Scientist: The site on this YtkA-like domain-containing protein from Nocardia mixes acidic, basic and small nonpolar side chains, mostly along strands. How can an antibody cover it while compensating the charged groups for the water they lose?

The target is: MVVSATSARHSVVLTASNLRVGTTTVELDVKDAQGQPAAPDQVRVEPVMAMMGHAIGAVVATPTEAGHFRAEGVALTMTGQWQITVTLVDRGGTDRLSVPVQVGT

The starting Fv is: VH: EVQLQQSGPELVKPGASVKVSCKASGYISPSDAIYWVKQSHGKSLEWIGYIRLLSVVTSYNQKFKGKATLTVDKSSSTAFMHLNSLTSEDSAVYYCARRPYEKNVLFAYWGQGTSVTVSS VL: DIVLTQSPASLAVSLGQRATISCKASQSLLRQTKNFLNWYQQKPGQPPKLLIYAGSNLHSAIPARFSGSGSGTDFTLNIHPVQEEDAATYYCQQSRATPLTFGGGTKLEIK

Structure prediction before any mutation:
């Protein structure tokens, strides 16, 4: 599964294999407004169940290489439509992006 | 076990183009990328760029923007590097490389290299 | 761009002795608790081979006589005891920032 979002300051591409109920690993490629790999000080990944509006809790992603981050243990507690909110924190402030995903059986 | 098989050597004239392939075999993780590295004879290594096999996200060394174009054929798990407008300065061995999914290391698996010779 | 400066450019070491290779970065390679520095060995006609990742972690199947140390901007590769098959060129490489960059290399010869 590959999904993306863009803001005025960043673009993110999220990659995960097989979104199912349970925990999953989400890989992130983050670029700045110039299309270069970004180095935010913190990347948080927060699954939110779109229909219920409930947040499960944020996972702080770890950097794996320039512009790439890995969030392990992202919890998806039900099948259905979710929003994954990505929060990027750097010296310029906080940026938030959301991507819709479908969690299957 | 992961292996990278590169296409054979190329002898080309100045101004021509070349397309080098790198076929990945074995398990393909969501984060897998093919990195491209240039090594001129007797010199150090230069990173050209990478392309992710699943997402096709690319990143280029600014020095190689306009010179190199990275693409992927997902059905064959094959990455390609296209070099245009070749000059003698482009004569080098070009490597593709990959990192293991389960570890945060780069360039753990390398292709055998593709020699590109630009001769007048 | 992060410049990696290796020293010495070449060295000759007697069989069984210690080889010490330095890599200095123009900017810190430490992010959070991880150093984004790798070490490679390259023999003529062969691709590079990963030895050490994240500053000090020994890659699988690499002999324990190879070790990496250092943090931030100063890193060291040690080979002890040096064996004949260790004659090669050694490169450091950083993945902290793009462009990814390599050191200029250190050629090790066995006396």
């Amino acid at each position: 599964m590959v999904v993306s979002a863009t803001s005025a300051r960043h673009s993110v591409v999220l990659t995960a294999s097989n979104l199912r109920v349970g925990t999953t690993t989400v890989e992130l490629d983050v670029k700045d407004a110039q299309g270069q790999p970004a180095a935010p000080d913190q990347v948080r990944v927060e699954p939110v169940m779109a229909m219920m509006g409930h947040a499960i809790g944020a996972v702080v992603a770890t950097p794996t290489e320039a512009g790439h981050f890995r969030a392990e243990g992202v919890a998806l507690t039900m099948t259905g439509q979710w929003q994954i909110t990505v929060t990027l924190v750097d010296r310029g402030g906080t940026d938030r992006l959301s991507v819709p995903v479908q969690v299957g059986t | 076990e992961v292996q990278l098989q590169q296409s054979g050597p190329e002898l080309v004239k100045p101004g021509a183009s070349v397309k080098v392939s790198c076929k990945a075999s074995g398990y393909i993780s969501p984060s897998d990328a093919i990195y491209w590295v240039k090594q001129s004879h007797g010199k150090s290594l230069e990173w050209i760029g990478y392309i992710r096999l699943l997402s096709v996200v690319t990143s280029y060394n600014q020095k190689f923007k306009g010179k190199a174009t990275l693409t992927v054929d997902k059905s064959s798990s094959t990455a390609f590097m296209h070099l245009n407008s070749l000059t003698s300065e482009d004569s080098a061995v070009y490597y593709c490389a990959r990192r293991p999914y389960e570890k945060n290391v780069l360039f753990a698996y390398w292709g055998q290299g593709t020699s590109v010779t630009v001769s007048s | 761009d992060i410049v990696l400066t290796q020293s010495p450019a070449s060295l000759a070491v007697s069989l069984g002795q210690r080889a010490t290779i330095s890599c200095k970065a123009s900017q810190s390679l430490l992010r959070q608790t991880k150093n984004f520095l790798n070490w490679y060995q390259q023999k003529p006609g062969q691709p590079p081979k990963l030895l050490i990742y994240a500053g000090s972690n020994l890659h699988s199947a690499i002999p324990a006589r190879f070790s990496g140390s250092g943090s931030g901007t100063d890193f060291t590769l040690n080979i002890h005891p040096v064996q004949e098959e260790d004659a090669a060129t050694y490169y450091c490489q950083q993945s902290r920032a793009t462009p990814l960059t390599f050191g200029g290399g250190t050629k090790l010869e066995i006396k």

Colleague: The structures and binding outcomes here all come from computation, and none is measured. HC and LC mark the antibody's heavy and light chain residues, and unmarked residues are the target's. Numbering runs sequentially along each chain.

Scientist: The first candidate changes HC tyrosine 35 to alanine, HC arginine 52 to serine and HC leucine 106 to alanine. All three originals contact Glu65, and the arginine also meets Asp29 and His68. Does predicted binding go down?

Colleague: Yes, sharply, and no reliable pose emerges. Losing a hydrogen bond and two salt bridges to the target's acids is a plausible cause. The starting design remains the template, our best so far.

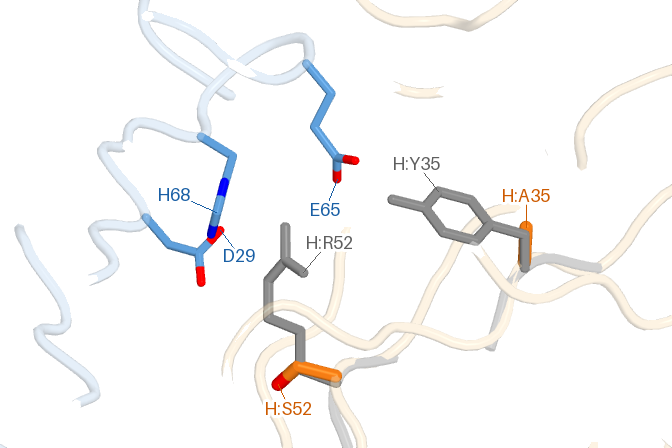
HC arginine 52 to serine and HC tyrosine 35 to alanine are overlaid on the earlier pose, with old side chains gray, new ones orange, and target Asp29, Glu65 and His68 blue. Dashes in these pictures mark polar contacts in a single prediction; some don't hold up in repeat predictions, and the text doesn't count them.

Scientist: HC Ser55 rests against Val2. Would HC serine 55 to methionine be preferred over the template?

Colleague: No, the template is predicted to bind far better. The candidate's placement is uncertain, perhaps because methionine is too long for the space.

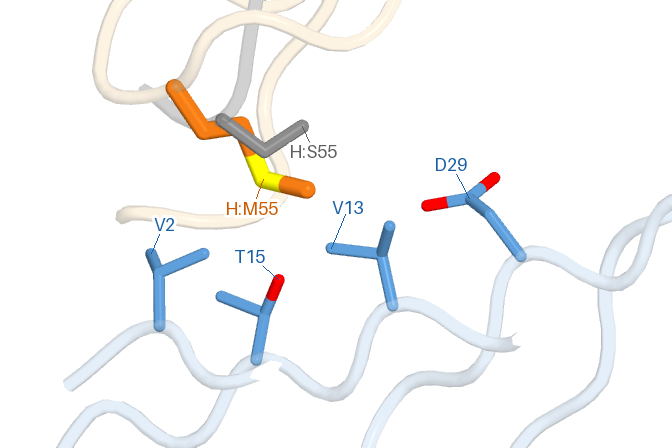
HC serine 55 to methionine is shown with Val2, Val13, Thr15 and Asp29.

Scientist: Take HC tyrosine 101 to valine, LC phenylalanine 36 to leucine and LC alanine 97 to tyrosine. The originals respectively make a backbone hydrogen bond to Arg70, cover Pro63 and Thr64, and graze Ala66. Is the combination neutral?

Colleague: No, it is predicted to be detrimental. The Arg70 bond and light Ala66 contact persist, but LC Leu36 only brushes Thr64. Lost aromatic packing may be responsible.

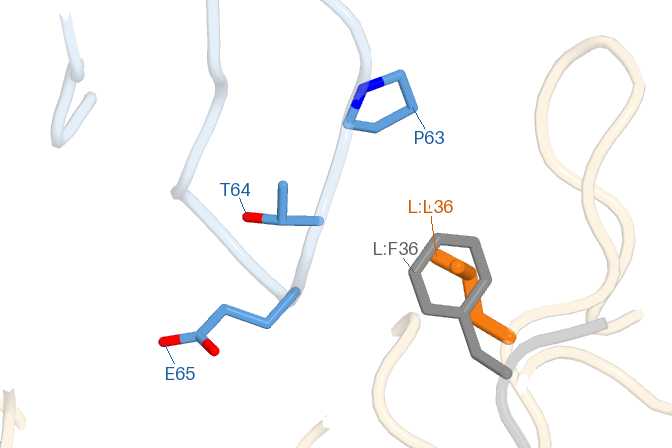
LC phenylalanine 36 to leucine is shown with Pro63, Thr64 and Glu65.

Scientist: HC arginine 52 to glutamate replaces the partner of Asp29 and Glu65, while LC arginine 96 to glutamine alters a residue skimming Ala66. Should this candidate bind worse?

Colleague: Yes, far worse in the prediction, with no dependable pose. A carboxylate between two target acids would probably be repelled, though the swaps aren't separated.

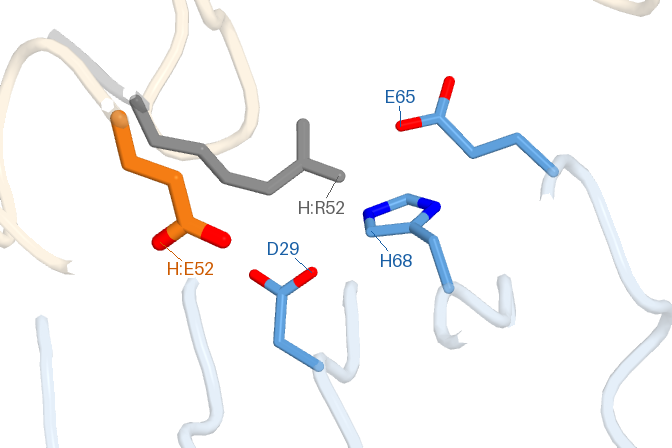
HC arginine 52 to glutamate is overlaid on the earlier pose beside Asp29, Glu65 and His68.

Scientist: LC Arg31 lies against Ala39, Pro63 and Phe69 and hydrogen-bonds to the Pro40 backbone, while LC Lys34 grazes Thr64. Which way does binding move with LC arginine 31 to histidine and LC lysine 34 to isoleucine?

Colleague: Predicted binding improves, and this becomes the template. Histidine keeps those contacts, isoleucine brushes Thr62 and Pro63, and HC Tyr35 now packs against Glu65. Shedding two flexible, charged side chains may help, but neither swap can take sole credit.

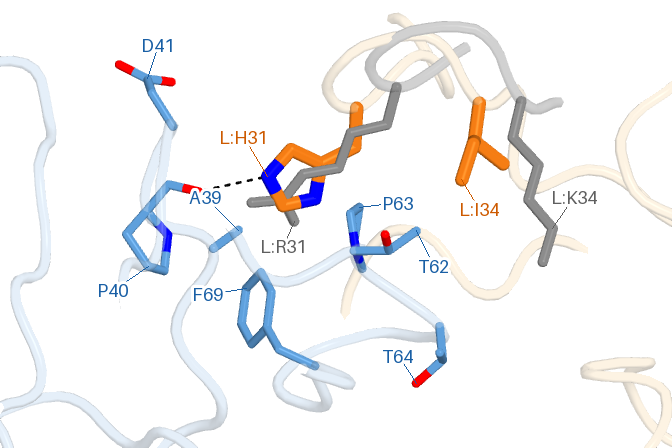
LC arginine 31 to histidine and LC lysine 34 to isoleucine appear with Ala39, Pro40, Thr62, Pro63, Thr64 and Phe69.

Scientist: LC Ser95 and Ala66 share a hydrogen bond between their backbones. Does LC serine 95 to proline make a stronger binder?

Colleague: No, it is expected to bind about as well, so serine stays. The bond survives, presumably because it uses the binder's carbonyl, which proline retains.

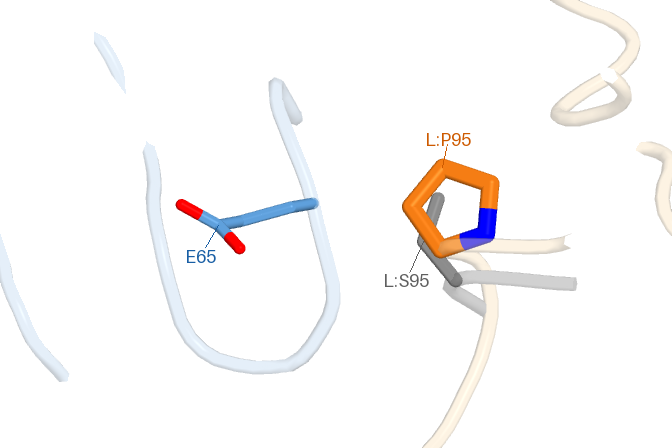
LC serine 95 to proline is shown with Glu65.

Scientist: Consider HC arginine 52 to lysine, HC serine 59 to phenylalanine and HC leucine 106 to methionine. The arginine bridges Asp29 and Glu65, the serine grazes Pro37, and the leucine just reaches Glu65. Does binding fall?

Colleague: Yes, predicted binding falls steeply, although phenylalanine packs against Gln36 and Pro37, and methionine against Glu65. Lysine keeps only the Asp29 salt bridge. This suggests that charge alone cannot replace arginine's broad, forked tip.

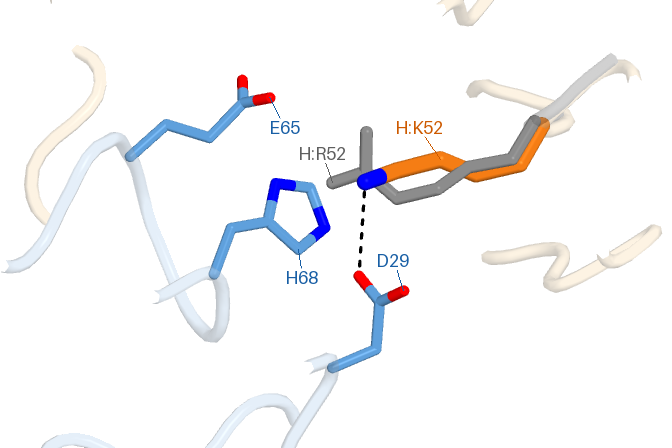
HC arginine 52 to lysine is shown with Asp29, Glu65 and His68.

Scientist: LC Phe36 now covers Pro63, Thr64 and Glu65. Would LC phenylalanine 36 to serine be preferable?

Colleague: No, the template has better predicted binding. Serine makes no lasting contact, and new HC contacts with Glu27 and Glu65 don't compensate. This stretch seems to need the ring's broad surface.

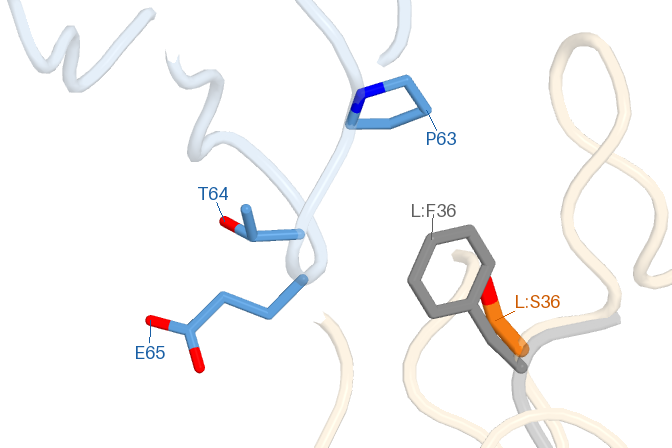
LC phenylalanine 36 to serine appears beside Pro63, Thr64 and Glu65.

Scientist: LC Leu100 hardly reaches Ala66. Is LC leucine 100 to tyrosine neutral?

Colleague: No, it is predicted to be beneficial and joins the template. Tyrosine packs against Glu65 and Ala66, hydrogen-bonding to Glu65 and the Ala66 backbone. Its longer reach and hydroxyl probably satisfy polar groups that leucine cannot.

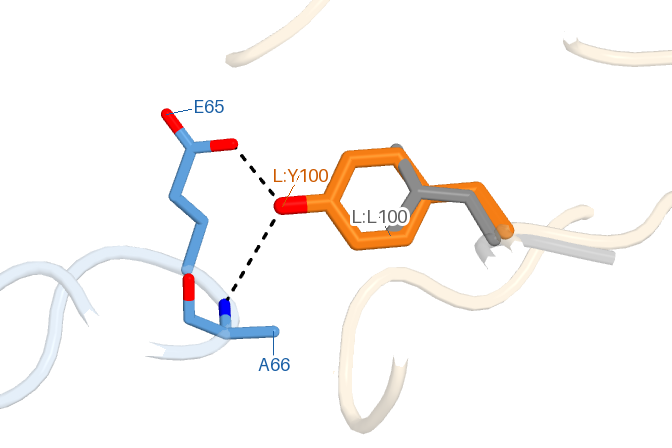
LC leucine 100 to tyrosine is shown with Glu65 and Ala66.

Scientist: Next come HC tyrosine 101 to serine, HC phenylalanine 107 to methionine and LC histidine 31 to glutamine. The tyrosine now only grazes Arg70, the phenylalanine has no stable target contact, and the histidine meets Ala39, Pro40, Pro63 and Phe69. Should binding be worse?

Colleague: No, it is expected to be better, and all three enter the template. HC Ser101 makes a backbone hydrogen bond to Arg70, and HC Leu54 gains packing against Thr15. Yet HC Met107 stays off the target and LC Gln31 keeps only Pro63, so the contacts don't clearly explain the gain.

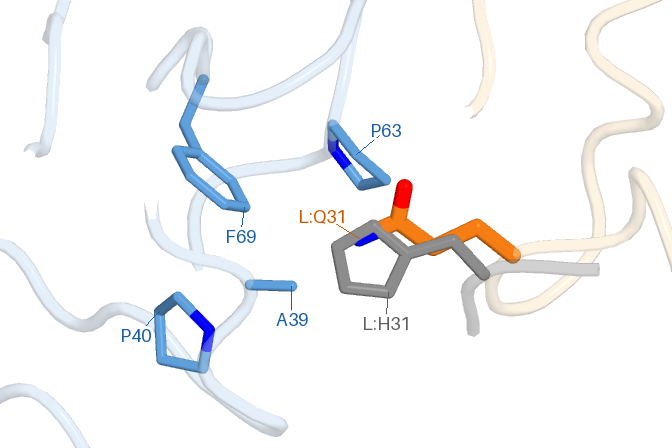
LC histidine 31 to glutamine appears with Ala39, Pro40, Pro63 and Phe69.

Scientist: HC Pro30 sits against Thr15 and Ala16, HC Tyr50 skims Asp29, Glu65 and Ala66, and HC Ser101 bonds to Arg70. In which direction do HC proline 30 to glutamine, HC tyrosine 50 to isoleucine and HC serine 101 to asparagine shift binding?

Colleague: Computed binding hardly moves, so the template stands. Glutamine hydrogen-bonds to Glu27 and the Ser17 and Thr25 backbones, asparagine adds a bond to Arg70, and isoleucine grazes Glu65. The new bonds may merely repay the cost of displacing water.

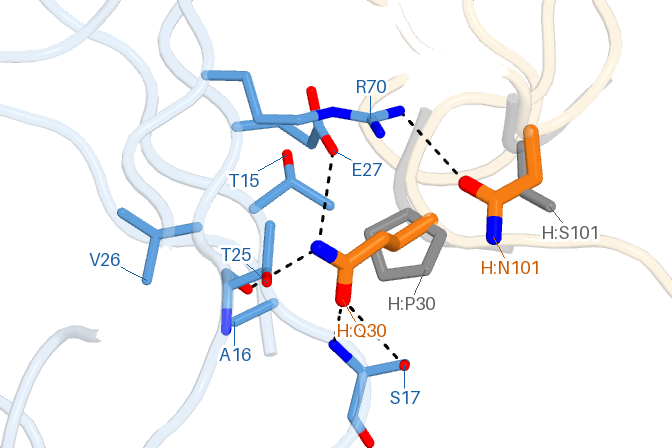
HC proline 30 to glutamine and HC serine 101 to asparagine appear with Thr15, Ala16, Ser17, Thr25, Glu27 and Arg70.

Scientist: HC Leu54 touches Thr15, and LC Tyr100 bonds to Glu65 and Ala66. Do HC leucine 54 to phenylalanine and LC tyrosine 100 to valine strengthen binding?

Colleague: No, predicted binding is much weaker. Neither newcomer holds a contact, and HC Pro30 shifts from Thr15 and Ala16 to Ser17. Losing the tyrosine's bonds probably hurts, and the bulkier phenylalanine may contribute.

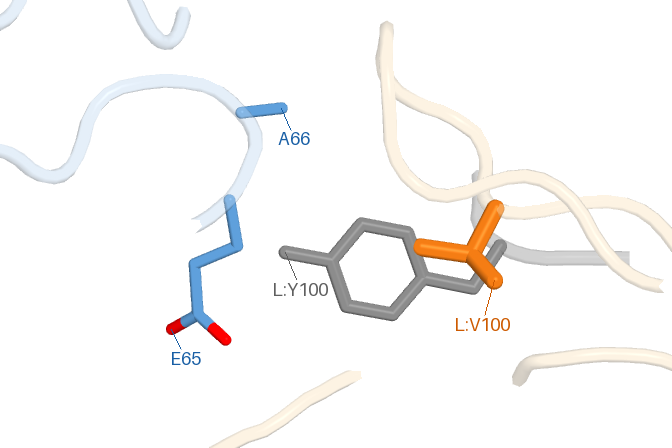
LC tyrosine 100 to valine is shown with Glu65 and Ala66.

Scientist: Back at the Val2 contact, does HC serine 55 to aspartate lower binding?

Colleague: Yes, the predicted drop is large. Aspartate only brushes Val2 and Thr15, and several contacts elsewhere disappear, including HC Ser31's bond to Arg70. A negative charge probably sits poorly near valines and Asp29.

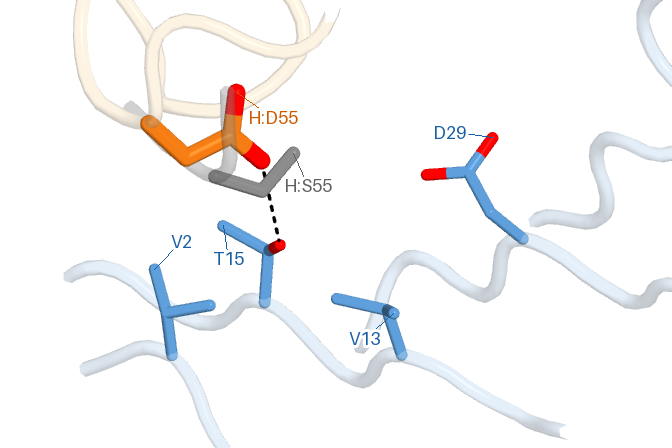
HC serine 55 to aspartate appears with Val2, Val13, Thr15 and Asp29.

Scientist: HC Tyr27 grazes Ser17, and HC Arg52 still holds Asp29, Glu65 and His68. Would HC tyrosine 27 to histidine with HC arginine 52 to asparagine be preferred?

Colleague: No, the template's modelled binding is far better. Neither replacement keeps a steady contact. Asparagine, short and neutral, presumably cannot span the two acids.

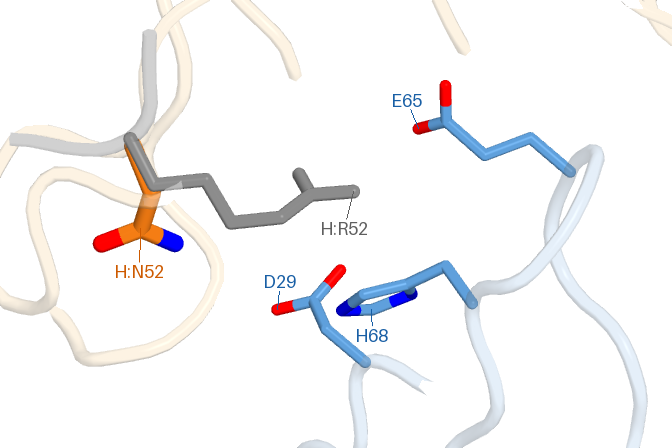
HC arginine 52 to asparagine is shown with Asp29, Glu65 and His68.

Scientist: Now take HC tyrosine 35 to tryptophan, HC arginine 99 to tyrosine and LC phenylalanine 36 to threonine. All three originals meet Glu65, the arginine through a salt bridge, though it also lies near the positive Arg70. Is this neutral?

Colleague: No, it is predicted to be highly detrimental, leaving no trustworthy pose. Disrupting the partners of Glu65 likely outweighs any relief of repulsion from Arg70.

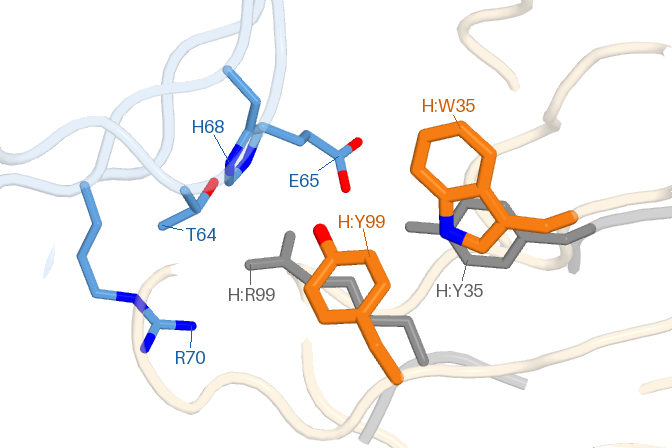
HC arginine 99 to tyrosine and HC tyrosine 35 to tryptophan appear with Thr64, Glu65, His68 and Arg70.

Scientist: HC Ser55 meets Val2, and HC Asn104 skims Pro63 and Thr64. Should HC serine 55 to alanine with HC asparagine 104 to leucine bind worse?

Colleague: No, predicted binding is about the same, and the template stays. Alanine lightly touches Val2, Val13, Thr15 and Asp29, leucine packs against Thr64, and HC Lys103 gains contacts. Being small and uncharged may let alanine fit where methionine and aspartate do not.

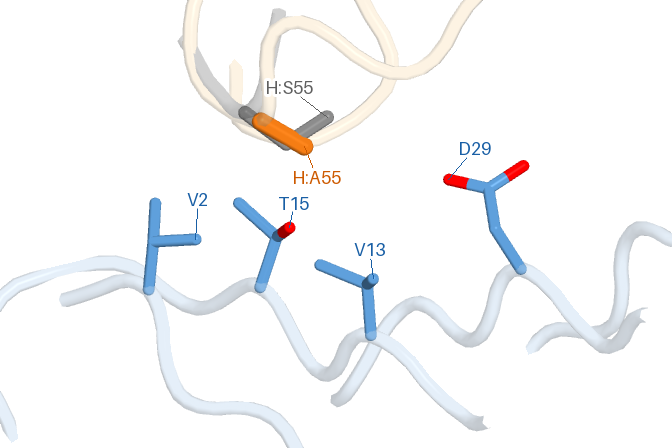
HC serine 55 to alanine is shown with Val2, Val13, Thr15 and Asp29.

Scientist: HC Ser31 lies against Glu27 and hydrogen-bonds to Arg70. Which way does HC serine 31 to glycine move binding?

Colleague: Neither way appreciably in the prediction, so serine remains. Glycine just reaches Glu27, and HC Leu54 loses its Thr15 packing, suggesting that these contacts contribute little.

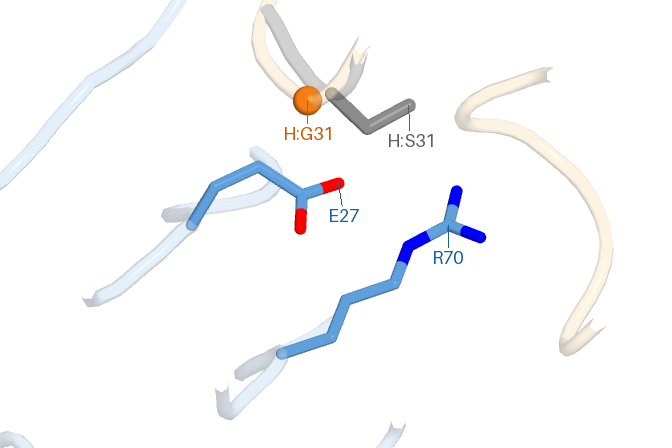
HC serine 31 to glycine appears with Glu27 and Arg70.

Scientist: HC Ser101 bonds to Arg70 through its backbone. Does HC serine 101 to tyrosine give a stronger binder?

Colleague: No, expected binding is similar, and the template is unchanged. Tyrosine keeps that bond and adds packing against Arg70. This reversal suggests that the earlier three-swap gain owes more to HC Met107, LC Gln31 or both.

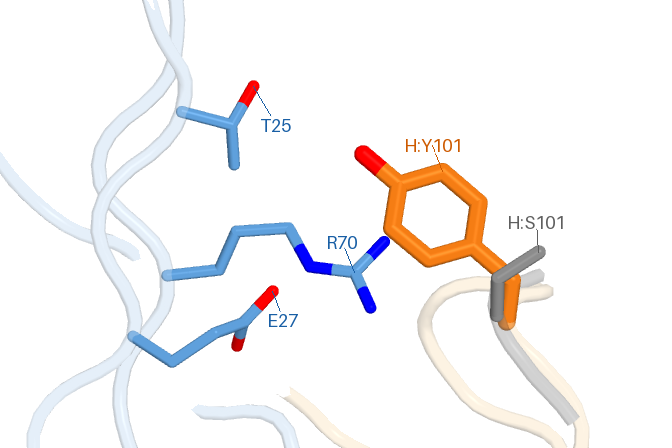
HC serine 101 to tyrosine is shown with Thr25, Glu27 and Arg70.

Scientist: Which design is best overall?

Colleague: The one carrying HC Ser101, HC Met107, LC Gln31, LC Ile34 and LC Tyr100. It is predicted to bind far better than the start, with a confidently modelled interface.

Its sequence is: VH: EVQLQQSGPELVKPGASVKVSCKASGYISPSDAIYWVKQSHGKSLEWIGYIRLLSVVTSYNQKFKGKATLTVDKSSSTAFMHLNSLTSEDSAVYYCARRPSEKNVLMAYWGQGTSVTVSS VL: DIVLTQSPASLAVSLGQRATISCKASQSLLQQTINFLNWYQQKPGQPPKLLIYAGSNLHSAIPARFSGSGSGTDFTLNIHPVQEEDAATYYCQQSRATPYTFGGGTKLEIK

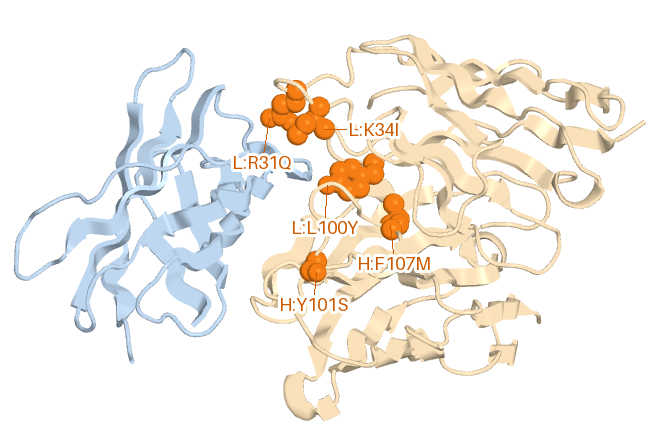
The final complex shows the target in pale blue, the binder in pale orange, and side chains that differ from the start as orange spheres.

Scientist: What does this target want from a binder?

Colleague: The predictions favor surrounding Glu65 with positive charges and hydrogen-bond donors: HC Arg52, which also reaches Asp29, along with HC Arg99, HC Tyr35 and LC Tyr100. Only the last is isolated by a single swap, but every candidate lacking HC Arg52 fares far worse. They also favor an aromatic ring at LC 36 over Pro63 and Thr64, and a small, uncharged residue at HC 55.

Backbone contacts at HC 101 and LC 95 leave more freedom in the side chain, and extra peripheral contacts bring no evident predicted gain. The predictions argue against a long or acidic side chain at HC 55, a smaller one at LC 36, and swaps that strip Glu65 of its partners.